The target is the rRNA small subunit methyltransferase F RNA-binding PUA-like domain-containing protein of a Candidatus Woesearchaeota archaeon, or possibly one domain of it: MSGLRNLKVLKSKEVKEIKQLIEKQFGAVVEGNLVFFLNTKENKIFISNQDIGLINFNDFNVNSIGLYLGELYNNEFRPSVEGAQLIAKTATKNILEVSREEALQYLQGKDIEKQTELQGFIILKCGSDIIGSTRKKEGKLLNFFPKQRRLPESVA

The starting design is a 91-residue minibinder: RLSPTAELVEDTAPRFPLAERFVRPDDEKPGVTVRLTRPTGETSEDFVPLPPPPVISRILRIRIRLEIDGRERELEVLRSPADRSIDIEPR

This is the structural model for those sequences.
Amino acid sequence: MSGLRNLKVLKSKEVKEIKQLIEKQFGAVVEGNLVFFLNTKENKIFISNQDIGLINFNDFNVNSIGLYLGELYNNEFRPSVEGAQLIAKTATKNILEVSREEALQYLQGKDIEKQTELQGFIILKCGSDIIGSTRKKEGKLLNFFPKQRRLPESVA
Amino acid sequence: RLSPTAELVEDTAPRFPLAERFVRPDDEKPGVTVRLTRPTGETSEDFVPLPPPPVISRILRIRIRLEIDGRERELEVLRSPADRSIDIEPR
């Protein structure tokens, strides 16, 4: 299964709704001439440049041409690692600084034991690094860092 | 003959102040596999090496140059370094 078969190109109304979620949650504006796609099987949002990402060569399709931005979840938007980086560029809220030790635990795939008054999805920052996103649950910050990108537990 | 090449173009839009503090262990050579299927049904595959991705990766803009049936084509794509393949197929 390749190409654009699993991706729906979103219309201006649908893009507006996603941008409104991002603005409400993070106070952020996703800039640029971007085309948005929805993977309807996984509820994942991808973006590409308008100039290249959707323009097939005359005779060809290019699959997997978009950048994964985040996932729609219960009428909220959960940023991907790279989506968090884009959103953090203009975000005015729901950014949480973590220590180097907490960042390492997150990158290893662990929940972070940390208190916050922030609600909803939260973008994690360690210094100048945007690490990814989380959500508070039962006194801890949930780990959404992708399994295949995790650091080993023995990293010292 | 297929001669895909990819080159890292600096992030042009959007831009990020990225810092590489951790390097992910890699099971294989870092890079992207480019697969091209021509209208004749002929399939070519090549591996385009890229720098090892950090765990906290930047958003990449990658320029890919292809020769298809004697015609040179060029495209640029936004990628995470975690993306491992790009497939180009006939319509």

The site spans two regions of the target. Binder strands lie along the stretch from Asp59 to Ser64, which includes Phe60 and Val62. The binder's first helix and the loop around position 56 face a surface where target Leu104, Leu107, Ile131 and Leu151 lie among Glu82, Arg100, Asp129 and Arg149. All structures and outcomes here come from computation, and no affinity has been measured.

In the first trial, Leu18Asp/Ser57Thr is predicted to be tolerated. Binder position 18, in the first helix, exchanges a marginal contact with target Asp129 for a salt bridge to Arg100. In the loop, Thr57 packs against target Val81 and keeps the backbone hydrogen bond to Gln85, but lacks the serine's bonds to Glu82 and Arg149. Gains and losses may cancel, and the starting design is retained.

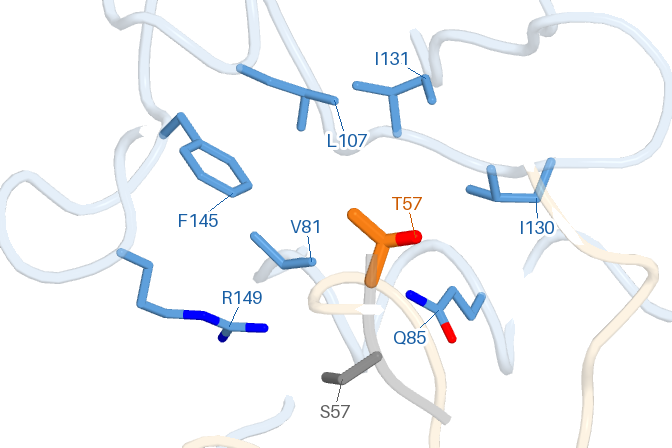
Ser57Thr near target Val81, Gln85 and Arg149, with the old side chain gray, the new one orange and target residues blue. In every panel, a dashed line is a polar contact in that particular model; a bond that most other predictions lack is treated as absent in the text.

Ile86Ser is predicted to be damaging. The isoleucine, in the binder's sixth strand, only grazes target Val62 and Asn63, yet the variant cannot be docked with confidence. So little contact does not explain the loss; the hydrophobic side chain may instead support the binder's own fold.

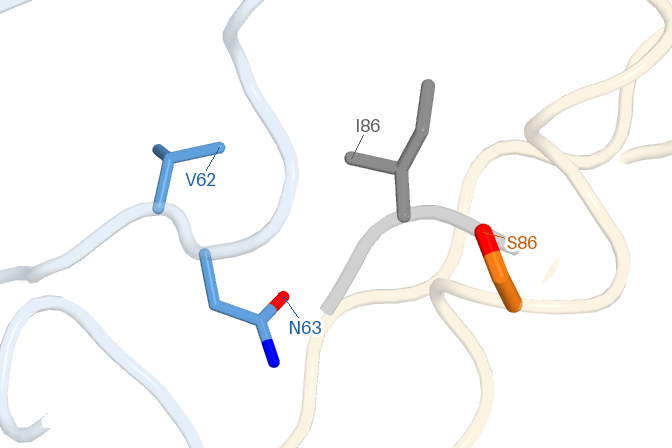
Ile86Ser beside target Val62 and Asn63, with the variant laid onto the earlier pose.

The next replacement, Phe16Leu, is predicted to be tolerated and is not carried forward. In the loop before the binder's first helix, phenylalanine rests against target Gln85, whereas leucine rests against Asp129. Both put a nonpolar group beside a polar one, which may be why neither is preferred.

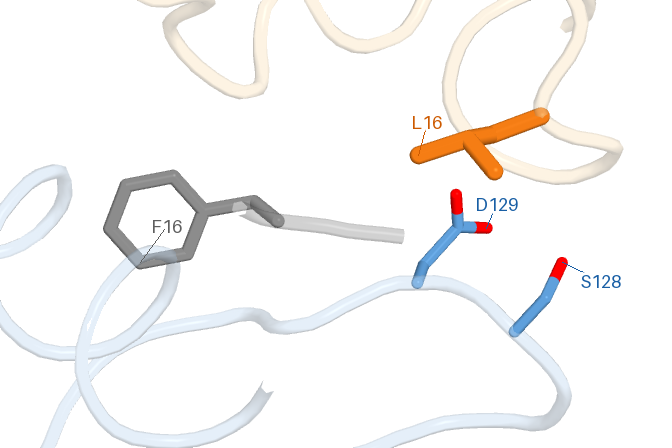
Phe16Leu near target Ser128 and Asp129, with the old binder laid onto the new pose.

Ala19Thr is likewise predicted to be tolerated, leaving the starting design in place. This binder helix position goes from brushing target Asp129 to having no consistent contact. Elsewhere, binder Leu75 and Ile86 gain packing on target Leu54 and Ile65, while Phe22 loses its contact with Leu104, with no net benefit.

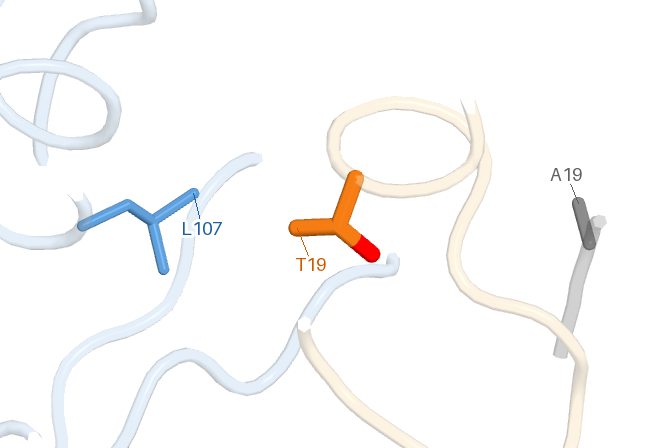
Ala19Thr and target Leu107, with the old binder laid onto the new pose.

For Asp87Asn, the prediction is again that the change is tolerated, and it is not kept. This residue of the binder's sixth strand loses a side-chain hydrogen bond to target Asn63 but still packs against it and pairs with its backbone. The main chain probably supplies what matters here.

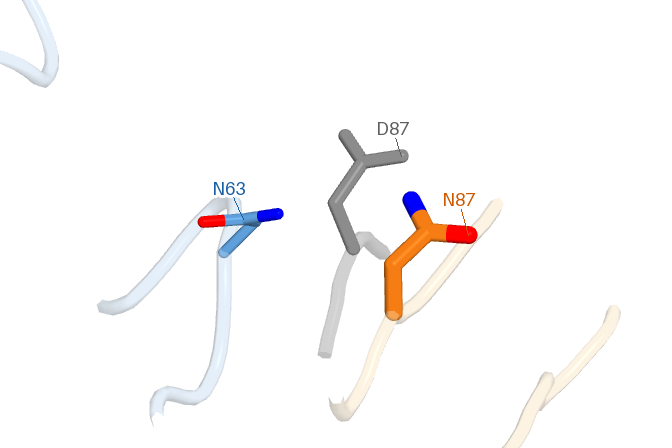
Asp87Asn beside target Asn63.

Phe16Gly is predicted to be advantageous and becomes the best design so far. The ring's contact with target Gln85 gives way to a hydrogen bond from the binder's backbone to Asp129, and nearby Leu18 now packs on target Cys126. Since leucine at position 16 brought no gain, glycine's small size or flexibility may be what lets the loop settle against the target.

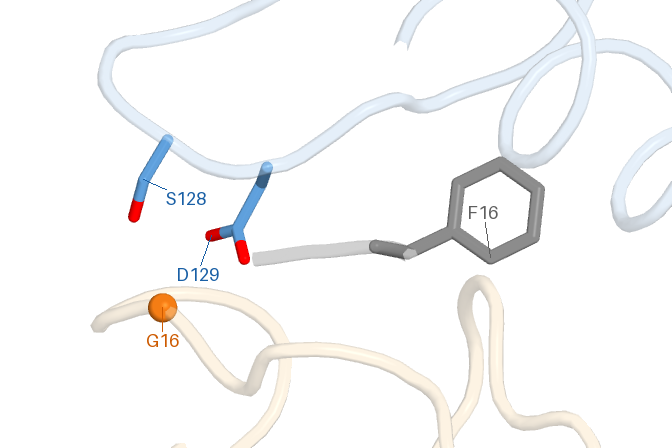
Phe16Gly near target Ser128 and Asp129, with the old binder laid onto the new pose.

On this background, Asp83Val is predicted to be tolerated and is not adopted. In this binder loop, aspartate just reaches target Gly66 and valine just reaches Ser64. Binder Thr12 gains a hydrogen bond to target Gln85, while Ala19 and Ser80 lose theirs to Asp129 and Glu82. Position 83 appears peripheral.

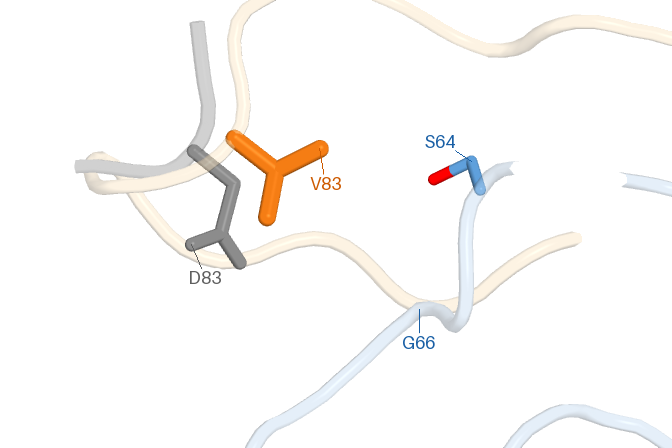
Asp83Val near target Ser64 and Gly66.

Glu89Arg/Arg91Asn, at the binder's C-terminus, is also predicted to be tolerated, so the best design so far is unchanged. Positions 89 and 91 keep their backbone pairing with target Asn61 and Asp59, respectively, and Asn91 adds hydrogen bonds to Asn61 and the Asn58 backbone. Tolerance of a charge reversal fits a segment held mainly through its main chain.

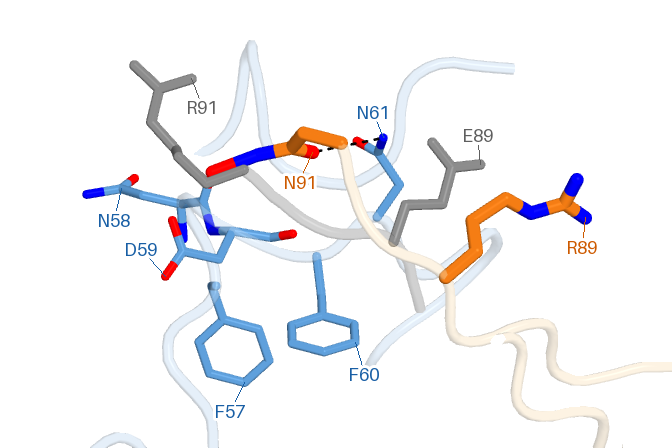
Glu89Arg/Arg91Asn along target residues Phe57 to Asn61.

The pair Ile68Gln/Glu76Pro is predicted to be damaging and yields no reliable model of the complex. Ile68, in the binder's fourth strand, had packed on target Ile55 and Phe60, while the backbone of Glu76, in the fifth, bonded to Asn49 and Asp51. Glutamine is a polar partner for a hydrophobic patch, and proline lacks a backbone NH and can distort a strand. Either could be responsible.

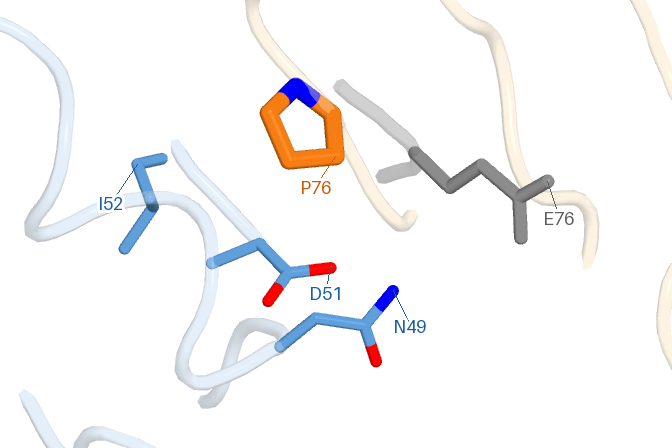
Glu76Pro near target Asn49, Asp51 and Ile52.

Ile56Phe/Ser57Gly is predicted to be advantageous and is carried forward. In the binder loop, Phe56 keeps the isoleucine's contacts with target Leu107, Asp129 and Ile131, extends to Phe145 and forms a backbone hydrogen bond to Gln85. Position 57, by now only lightly engaged, stays so as glycine. The ring may fill this largely hydrophobic surface better, and glycine may help the loop adjust, but their contributions are not separated.

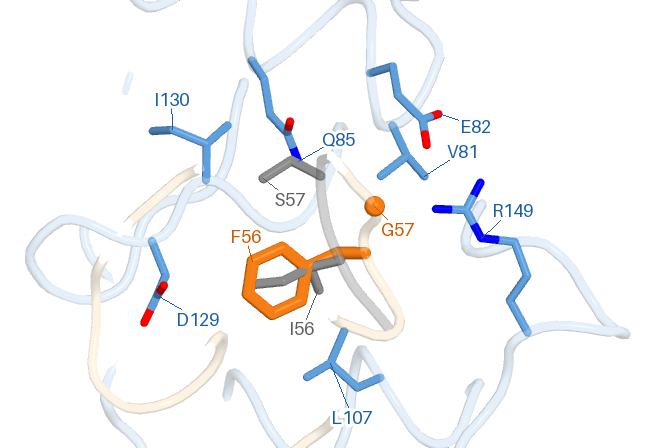
Ile56Phe/Ser57Gly among target Glu82, Gln85, Leu107, Asp129 and Arg149.

Arg73Tyr is predicted to be advantageous and joins the best design so far. The arginine, in the binder's fifth strand, had no persistent contact at this stage, whereas tyrosine packs on target Ile55. An aromatic ring plausibly suits that nonpolar side chain better than a flexible, charged residue. Binder Arg79 and Arg91 also gain hydrogen bonds to the target backbone, although the loop around position 56 loses some contacts.

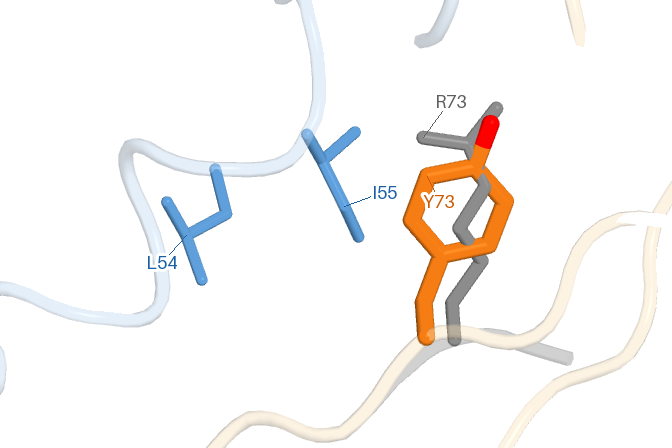
Arg73Tyr beside target Leu54 and Ile55.

With Ala19Glu, the prediction is a damaging change, and alanine stays. The binder's backbone hydrogen bond to target Asp129 disappears, leaving only slight contact. Neutral threonine was tolerated here in the starting design, so repulsion between the two carboxylates is a plausible cause.

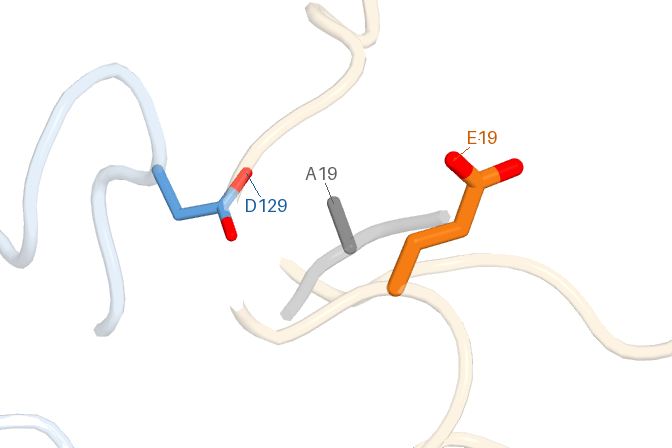
Ala19Glu beside target Asp129.

Phe22Met/Ile88Glu is predicted to be severely damaging, and the binder can no longer be placed with confidence. Phe22, in its first helix, had packed on target Leu104, Leu151 and Val155, and Ile88, in its sixth strand, on Phe60 and Val62. Losing the ring and putting a charge against a nonpolar patch could weaken both regions at once, though neither replacement is tested alone.

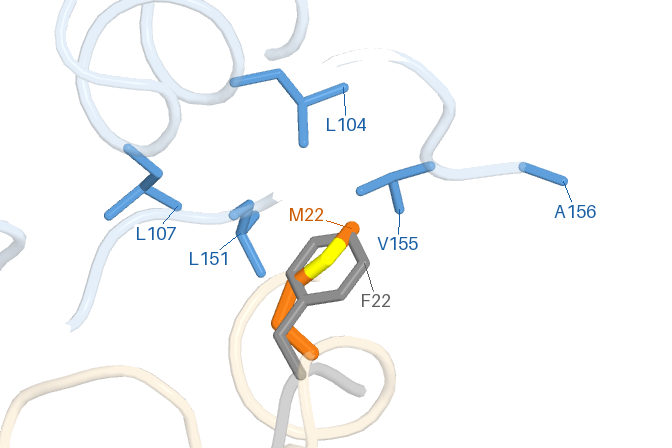
Phe22Met among target Leu104, Leu107, Leu151, Val155 and Ala156.

Leu18Asp/Arg58Ser is predicted to be strongly advantageous and becomes the best design so far. Binder position 18 leaves target Cys126 and Asp129 to form a salt bridge with Arg100, while Gly16 gains a backbone hydrogen bond to Ser128 and Phe22 reaches Leu107. Loop position 58 only skims target Glu82 and Gln85 with either side chain. Leu18Asp made the same salt bridge in the first trial without a net gain, so the benefit may depend on Ser58 or on the replacements adopted since.

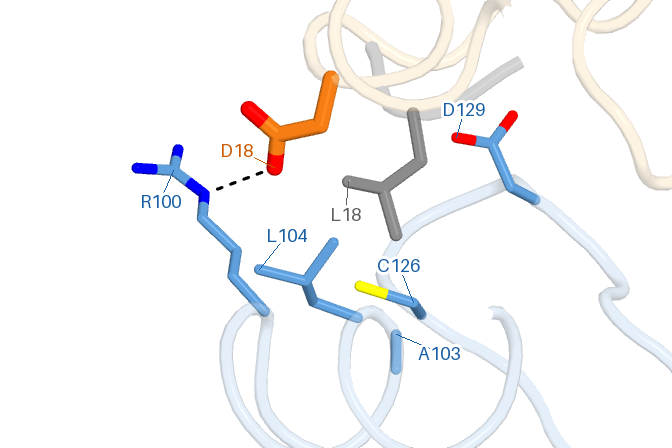
Leu18Asp near target Arg100, Leu104, Cys126 and Asp129.

Arg21Glu/Ser58Arg is predicted to be severely damaging and is discarded. In the binder's first helix, Glu21 turns a like-charge approach to target Arg100 into a salt bridge, while the restored Arg58 again has little contact with Glu82 and Gln85. These contacts do not account for the loss. This trial and the preceding one are consistent with serine being preferable at 58, but Glu21 could also be at fault, perhaps by competing with Asp18 for target Arg100.

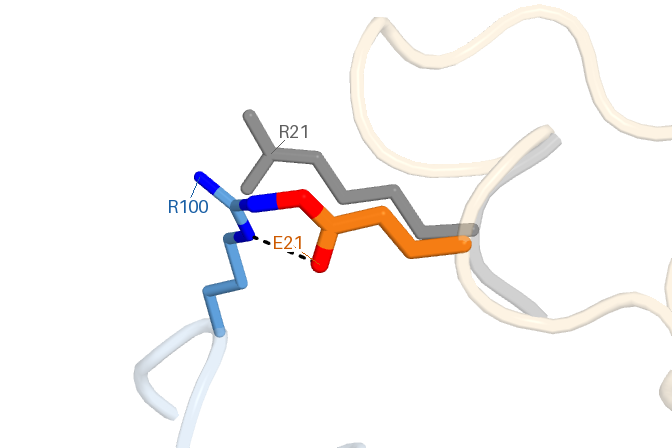
Arg21Glu beside target Arg100.

Leu75Phe is predicted to be severely damaging. The leucine, in the binder's fifth strand, lies at the edge of contact with target Asp51 and Ile52, and phenylalanine packs on Phe57. Elsewhere, however, binder Gly16 and Ser80 lose hydrogen bonds to target Ser128 and Glu82, and Val55 loses packing on Arg149. The bulkier ring may shift the binder, costing more than its new contact provides.

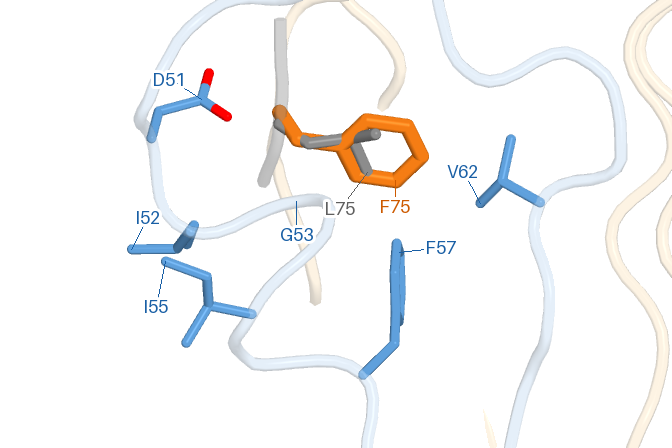
Leu75Phe near target Asp51, Ile52, Ile55 and Phe57.

The best design overall carries Phe16Gly/Leu18Asp/Ile56Phe/Ser57Gly/Arg58Ser/Arg73Tyr and is predicted to be far superior to the start, with a confidently modelled interface: RLSPTAELVEDTAPRGPDAERFVRPDDEKPGVTVRLTRPTGETSEDFVPLPPPPVFGSILRIRIRLEIDGREYELEVLRSPADRSIDIEPR

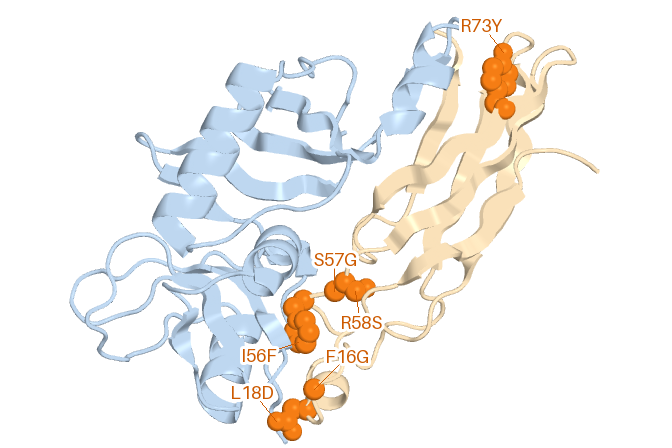
The final complex, with the target pale blue, the binder pale orange and side chains that differ from the start as orange spheres.

Against this target, the predictions favor hydrophobic side chains in both regions. Binder Phe22, Val55 and Phe56 cover target Leu104, Leu107, Ile131, Phe145 and Leu151, Ile59 meets Leu67 and Leu86, and Ile68 and Ile88 pack on Phe60. Binder residues 87, 89 and 91 pair with the target backbone and accept some side-chain variation. Glycine is favored at binder position 16, beside target Ser128 and Asp129, as is tyrosine at 73, although its contact with Ile55 is not evident in the final model. Asp18 facing target Arg100 is favored together with Ser58, and Phe56 together with Gly57.

The predictions argue against glutamate at binder position 19, phenylalanine at 75 and serine at 86. On evidence from paired replacements only, they also discourage polar residues at 68 and 88, proline at 76, loss of the ring at 22, and Glu21 combined with Arg58. A new salt bridge or aromatic contact does not by itself ensure better predicted binding.